User: The target is the septum formation-related domain-containing protein from Actinomycetes.

Target sequence: MSDGETNESAVVPCSEPHGYEVYHEFELADGEFPGSEAIQEEVLDKCVPEFGTFVGLAYEESSLDLTWYEPTQESWDSGNDRLVQCLVLDPAGDVEGSLEGAAR

Starting minibinder: QNLSRSEFLRRYYEIRKKHGIKESPSFKSAEEAERFLNDMRELMPNINVLMSKERKRVIKDFLDAAEILKALQ

This is the structural model for those sequences.
């Protein structure tokens, strides 16, 4: 995860330079751990449209990129973790402030 | 399966050709849309081998097809 990989937490405050910003969250349905492929499909279905709303430009037209944090098998089973966090980042490097409305 | 970028793209364009995709996905039935999506699912785990612009194009095809499938059901 070179685009957004840092020692920072899954949620990064927008007041400091950072590699990524949480712009949306959703929970996966209860039941068996869906696996990374099924989670990826939910991410595409839910994070990509919200990117356009947040940034002001559709994902496929933007110079920005997205990634996400998802549950692991362990956090799912042991921590009842169902949370997916949609992350926006600038591949060119750290951004000061929020990418909300950046429209690029 | 671990695909190289060039092999991913080769398979992606073969899938587009197989399904008659010229510009954007277009299907006459849910079954046709579903067959396209199933072929694409073979590639999607390796999507991060692509450069950003390539990845965005592939994701758009996938989501457009998924929306068409939803509309046809």
């Amino acid at each position: 995860m070179s685009d957004g990989e840092t020692n920072e937490s899954a949620v990064v405050p927008c007041s400091e330079p950072h590699g990524y910003e949480v712009y949306h969250e959703f929970e996966l349905a209860d039941g068996e751990f869906p696996g990374s492929e099924a989670i990826q499909e939910e991410v595409l279905d839910k994070c990509v449209p919200e990117f356009g709303t947040f940034v002001g430009l559709a994902y496929e037209e933007s110079s920005l990129d997205l990634t996400w944090y998802e549950p692991t098998q362990e956090s799912w089973d042991s921590g009842n973790d169902r949370l997916v966090q949609c992350l926006v980042l600038d591949p060119a490097g750290d951004v000061e402030g929020s990418l909300e409305g950046a429209a690029r | 399966q671990n695909l190289s970028r060039s092999e991913f793209l080769r398979r992606y364009y073969e899938i587009r050709k197989k399904h008659g995709i010229k510009e954007s996905p277009s299907f006459k039935s849910a079954e046709e849309a579903e067959r396209f999506l199933n072929d694409m699912r073979e590639l999607m785990p390796n999507i991060n081998v692509l450069m950003s612009k390539e990845r965005k194009r592939v994701i758009k095809d996938f989501l457009d097809a998924a929306e068409i499938l939803k509309a046809l059901q």

All structures and all gains or losses in binding here are computed estimates, not measurements.

Rate the binder swap K60Y as positive, negative, or null for affinity.

Reply: Negative, most likely, with a large predicted loss. The binder's Lys60, in helix 3, rests against the target's Glu60 and forms a salt bridge with it. With tyrosine there, no reliable bound arrangement emerges. Tyrosine has no positive charge to offer the carboxylate, so the lost ion pair is a plausible cause.

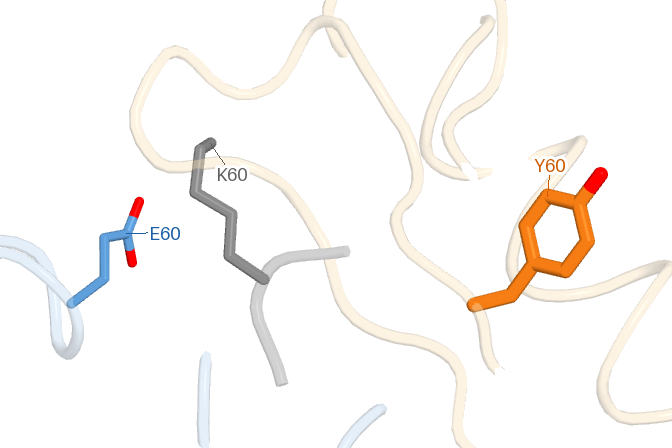
K60Y laid onto the reference pose near target Glu60, with the old side chain gray, the new one orange and the target residue blue. The close-ups each come from a single predicted structure, whose polar contacts are dashed; some don't hold up in repeat predictions, and the text doesn't count them.

User: Consider I47Q. Does it raise, lower, or preserve binding?

Reply: It is predicted to lower it sharply. Ile47 lies in a binder loop and only grazes the target's Gln40, yet the glutamine candidate cannot be placed with confidence. So light a contact hardly explains the loss, though the hydrophobic side chain may help hold the loop in shape.

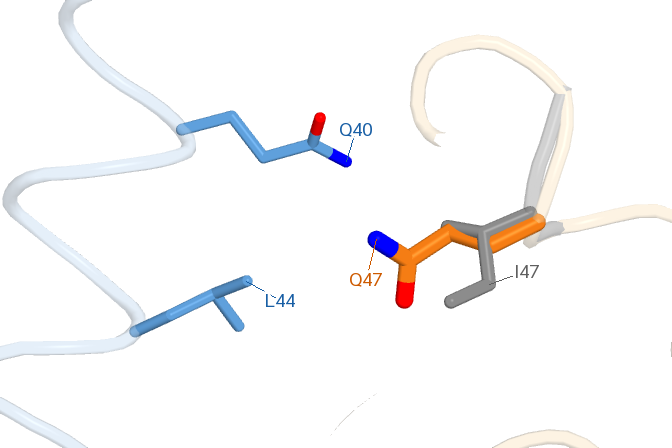
I47Q overlaid on the reference pose, with target Gln40 and Leu44.

User: Does M44V disrupt or promote association with the target?

Reply: Modelled association is severely disrupted. The binder's Met44, in helix 2, hydrogen-bonds through its backbone to the target's Gln40, while the valine candidate has no dependable pose. Valine has the same backbone groups, but it is shorter, beta-branched and less suited to a helix, so it may disturb their positioning.

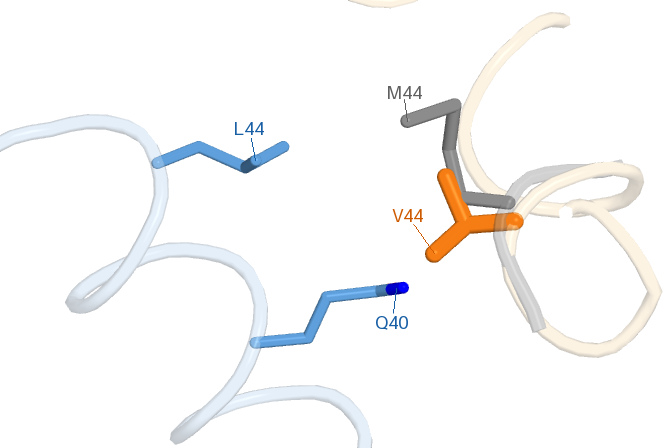
M44V overlaid on the reference pose, with target Gln40 and Leu44.

User: What's the verdict on S52D?

Reply: Unfavourable, with much weaker binding expected. Ser52, in the binder's helix 3, hydrogen-bonds to the target's Asp65, and aspartate leaves the complex uncertain. Replacing a neutral hydroxyl with a carboxylate probably turns that bond into repulsion between like charges.

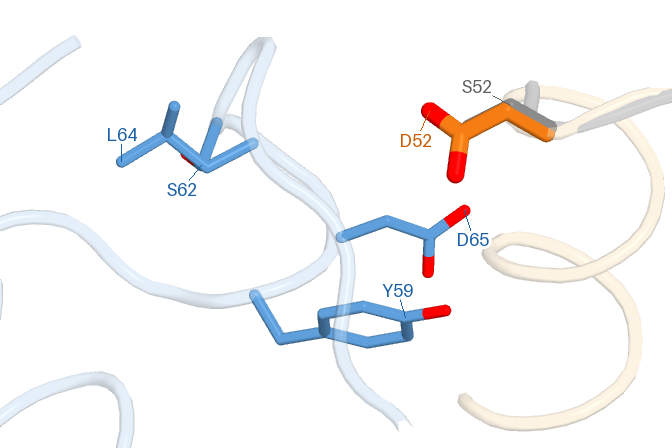
S52D overlaid on the reference pose, with target Tyr59, Ser62, Leu64 and Asp65.

User: Would the binder bind better or worse after L63N?

Reply: Far worse, by prediction. The binder's Leu63, in helix 3, nestles against the target's Leu44 and Val48, and no convincing pose remains with asparagine. A polar amide is costly to remove from water without hydrogen-bond partners, which likely makes it a poor match for this hydrophobic patch.

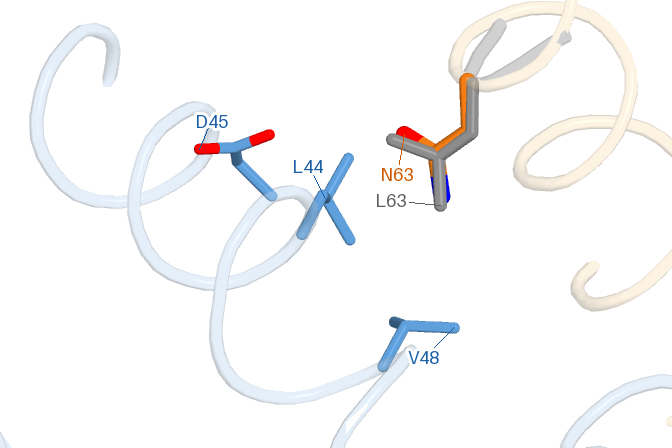
L63N overlaid on the reference pose, with target Leu44, Asp45 and Val48.

User: Explain whether the S6E candidate gains or loses affinity compared with the reference, still the starting design.

Reply: It gains predicted affinity and becomes the reference, so later candidates carry Glu6. Neither serine nor glutamate at this spot in the binder's helix 1 keeps a contact with the target, so direct contacts don't explain the gain.

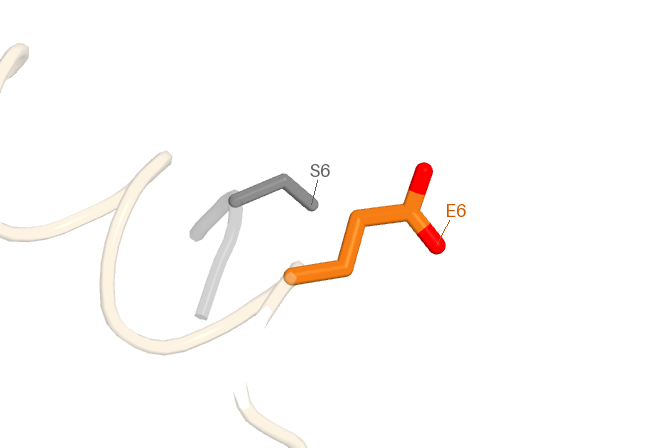
S6E, with no target residue near enough to draw.

User: Rate E23G as positive, negative, or null for affinity.

Reply: Strongly negative, according to the prediction. The binder's Glu23 sits in a loop with no lasting target contact, yet glycine leaves the binder without a trustworthy placement. No lost contact accounts for this, although glycine's flexibility might loosen the fold.

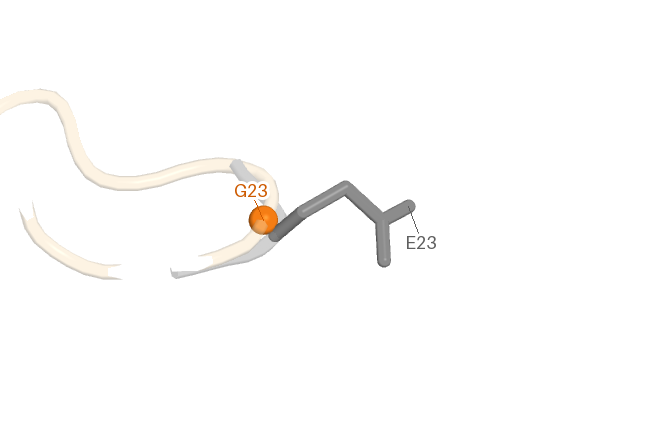
E23G overlaid on the reference pose, with no target residue near enough to draw.

User: Consider L63F. Does it raise, lower, or preserve binding?

Reply: It lowers computed binding greatly. The binder's leucine fits against the target's Leu44 and Val48, whereas phenylalanine yields no reliable complex. Being hydrophobic is apparently not enough, and the large, rigid ring may not fit the space.

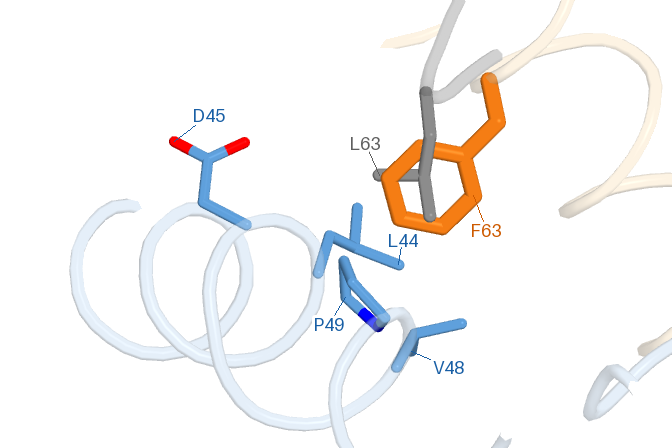
L63F with target Leu44, Asp45, Val48 and Pro49.

User: Does L63I disrupt or promote association?

Reply: Predicted association is disrupted, though less than with asparagine or phenylalanine. Isoleucine still meets the target's Leu44 and Val48, and the binder's Lys70 even gains a salt bridge to the target's Asp45. The contacts alone don't explain the decline, but branching nearer the backbone may suit the helix or the patch less well.

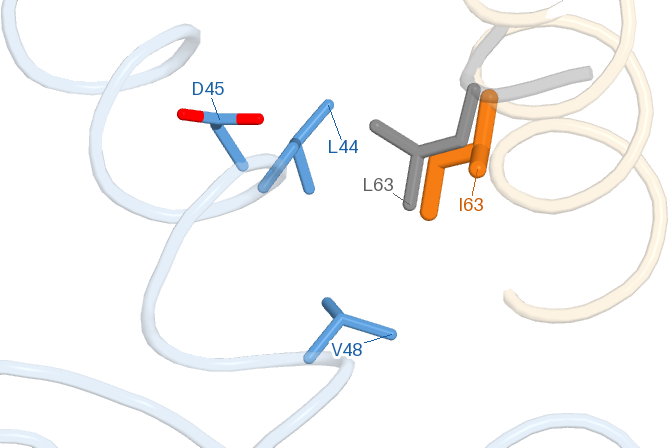
L63I with target Leu44, Asp45 and Val48.

User: What's the verdict on L63M?

Reply: Unfavourable, with weaker modelled binding. Methionine keeps the contact with the target's Leu44 but trades Val48 for Pro49. Its longer, more flexible chain may cover the patch less snugly. Taken together, these swaps suggest that binder position 63 depends on leucine's shape as well as its hydrophobicity.

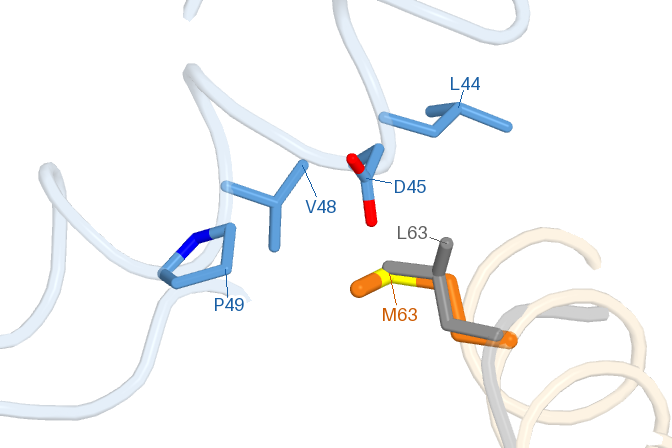
L63M with target Leu44, Asp45, Val48 and Pro49.

User: Would the binder bind better or worse after I59A?

Reply: It is expected to bind much worse. In the reference, Ile59 on the binder's helix 3 presses against the target's Leu44 and Tyr59, and with alanine the pose becomes uncertain. A lone methyl group probably cannot span those side chains, leaving a gap one helical turn from the binder's Leu63.

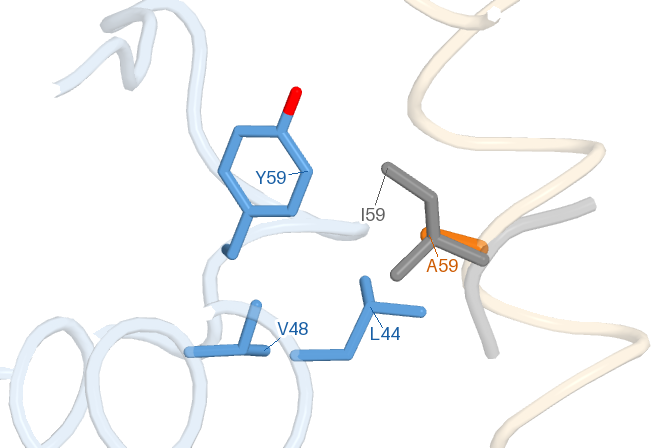
I59A with target Leu44, Val48 and Tyr59.

User: Explain whether the Y13N candidate gains or loses affinity compared with the reference.

Reply: It gains computed affinity, and the reference now carries both S6E and Y13N. Binder position 13 is in helix 1, where neither tyrosine nor asparagine touches the target consistently. The benefit is presumably indirect, and the contacts leave its cause open.

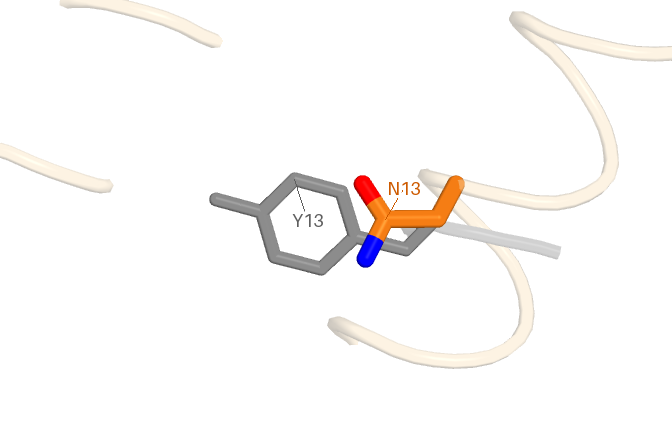
Y13N, with no target residue near enough to draw.

User: Rate R41D as positive, negative, or null for affinity.

Reply: Negative, most likely, and by a wide predicted margin. Arg41, in the binder's helix 2, lies along the target's Glu41 and forms a salt bridge with it. Aspartate gives no credible bound pose, plausibly because it removes the bridge and puts a negative charge near an acidic surface.

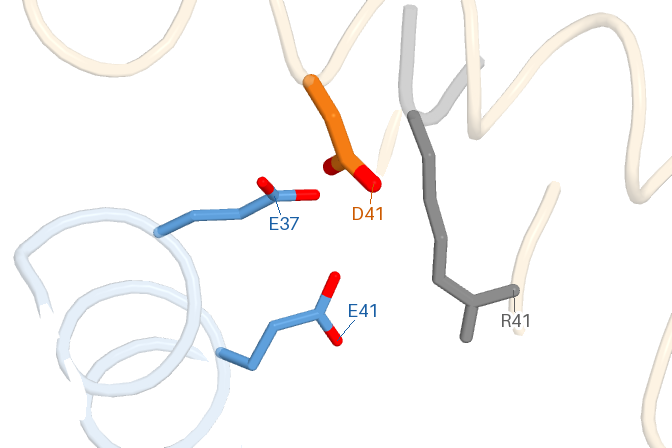
R41D with target Glu37 and Glu41.

User: Consider R41I. Does it raise, lower, or preserve binding?

Reply: It lowers predicted binding steeply. Isoleucine cannot replace arginine's salt bridge to the target's Glu41, and the complex is again uncertain. Since a neutral residue also fares badly, repulsion alone cannot explain both results. Arginine's positive charge, its reach or both seem to matter.

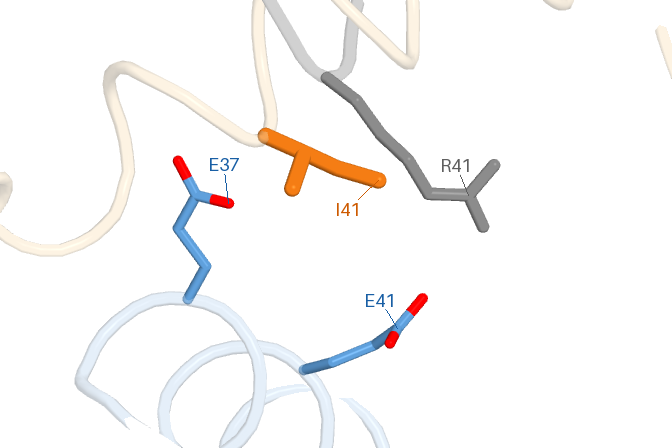
R41I with target Glu37 and Glu41.

User: Does N48V disrupt or promote association?

Reply: Association is heavily disrupted in the prediction. The binder's Asn48 is a loop residue with no persistent target contact, and the valine candidate has no well-defined placement. The contacts offer no reason, but asparagine can adopt turn geometries that valine tolerates poorly, so the loop may be strained.

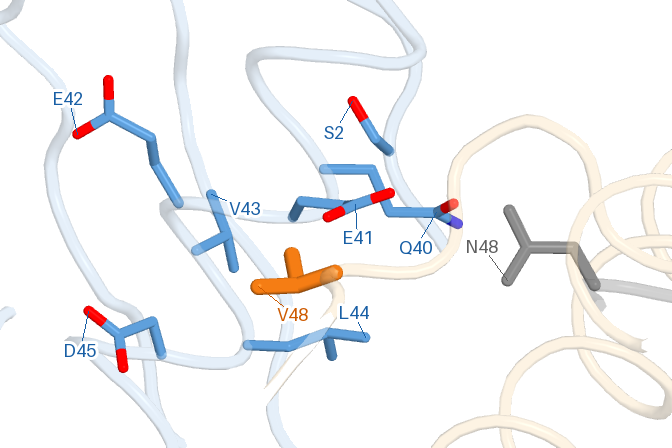
N48V overlaid on the reference pose, with target Ser2 and the stretch from Gln40 to Asp45.

User: What's the verdict on A66K?

Reply: Favourable: predicted binding improves greatly, and this candidate becomes the reference. Ala66, in the binder's helix 3, has no stable target contact. Lysine lies against the target's Glu41 and forms salt bridges with both Glu41 and Asp45. The binder's Arg41 gives up its packing against Glu41 but keeps its salt bridge. The gain probably comes from a long, positive side chain reaching acidic groups that alanine cannot engage.

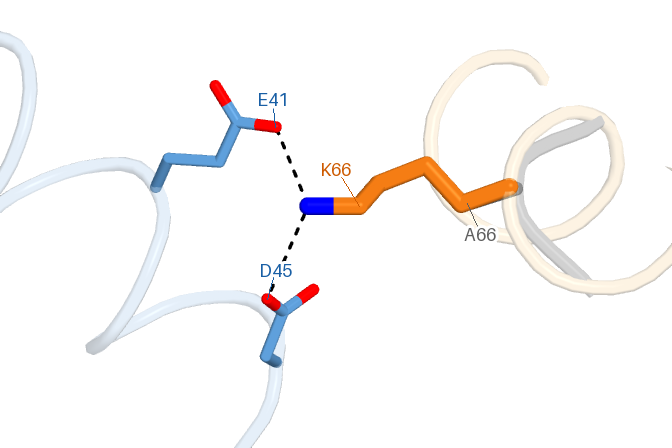
A66K with target Glu41 and Asp45.

User: Which design is best overall, and what does this target want from a binder?

Reply: The best carries S6E, Y13N and A66K. It is predicted to bind far better than the start, with a confidently modelled interface.

Final sequence: QNLSREEFLRRYNEIRKKHGIKESPSFKSAEEAERFLNDMRELMPNINVLMSKERKRVIKDFLDAKEILKALQ

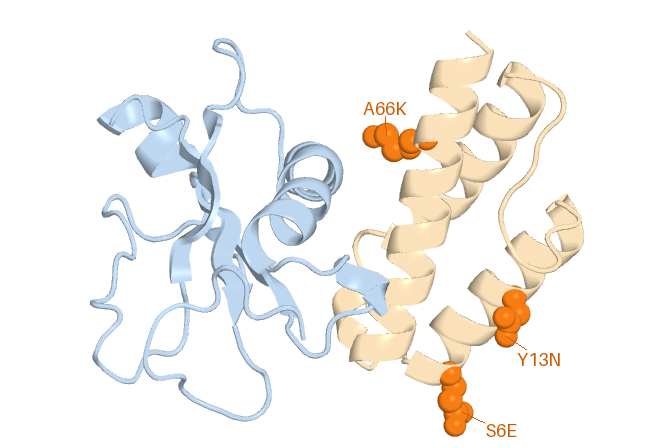
The whole final complex, with the target pale blue, the binder pale orange and the side chains changed by S6E, Y13N and A66K as orange spheres.

The predictions favour a closely fitted hydrophobic centre flanked by positive charges, mostly on the binder's helix 3. At the centre, the binder's Ile59 and Leu63 cover the target's Leu44, Val48 and Tyr59. Position 59 appears to need more bulk than alanine, and position 63 prefers leucine to every alternative tried.

Around that centre, long basic side chains suit the target's acids: binder Arg41 pairs with target Glu41, binder Lys60 with target Glu60, and binder Lys66 with target Glu41 and Asp45. The target's Asp65 takes a hydrogen bond from the binder's small, neutral Ser52 and a salt bridge from its Arg55. The binder's Lys56 hydrogen-bonds to the target backbone at Tyr59, Ser62 and Leu64, though no swap tests Arg55 or Lys56.

The predictions argue against aspartate at binder positions 41 and 52, and against giving up the positive charge at 41 or 60. They also favour keeping the binder's Met44 and its loop residues Glu23, Ile47 and Asn48, and adopting Glu6 and Asn13, so a residue with little or no target contact should not be assumed free to change.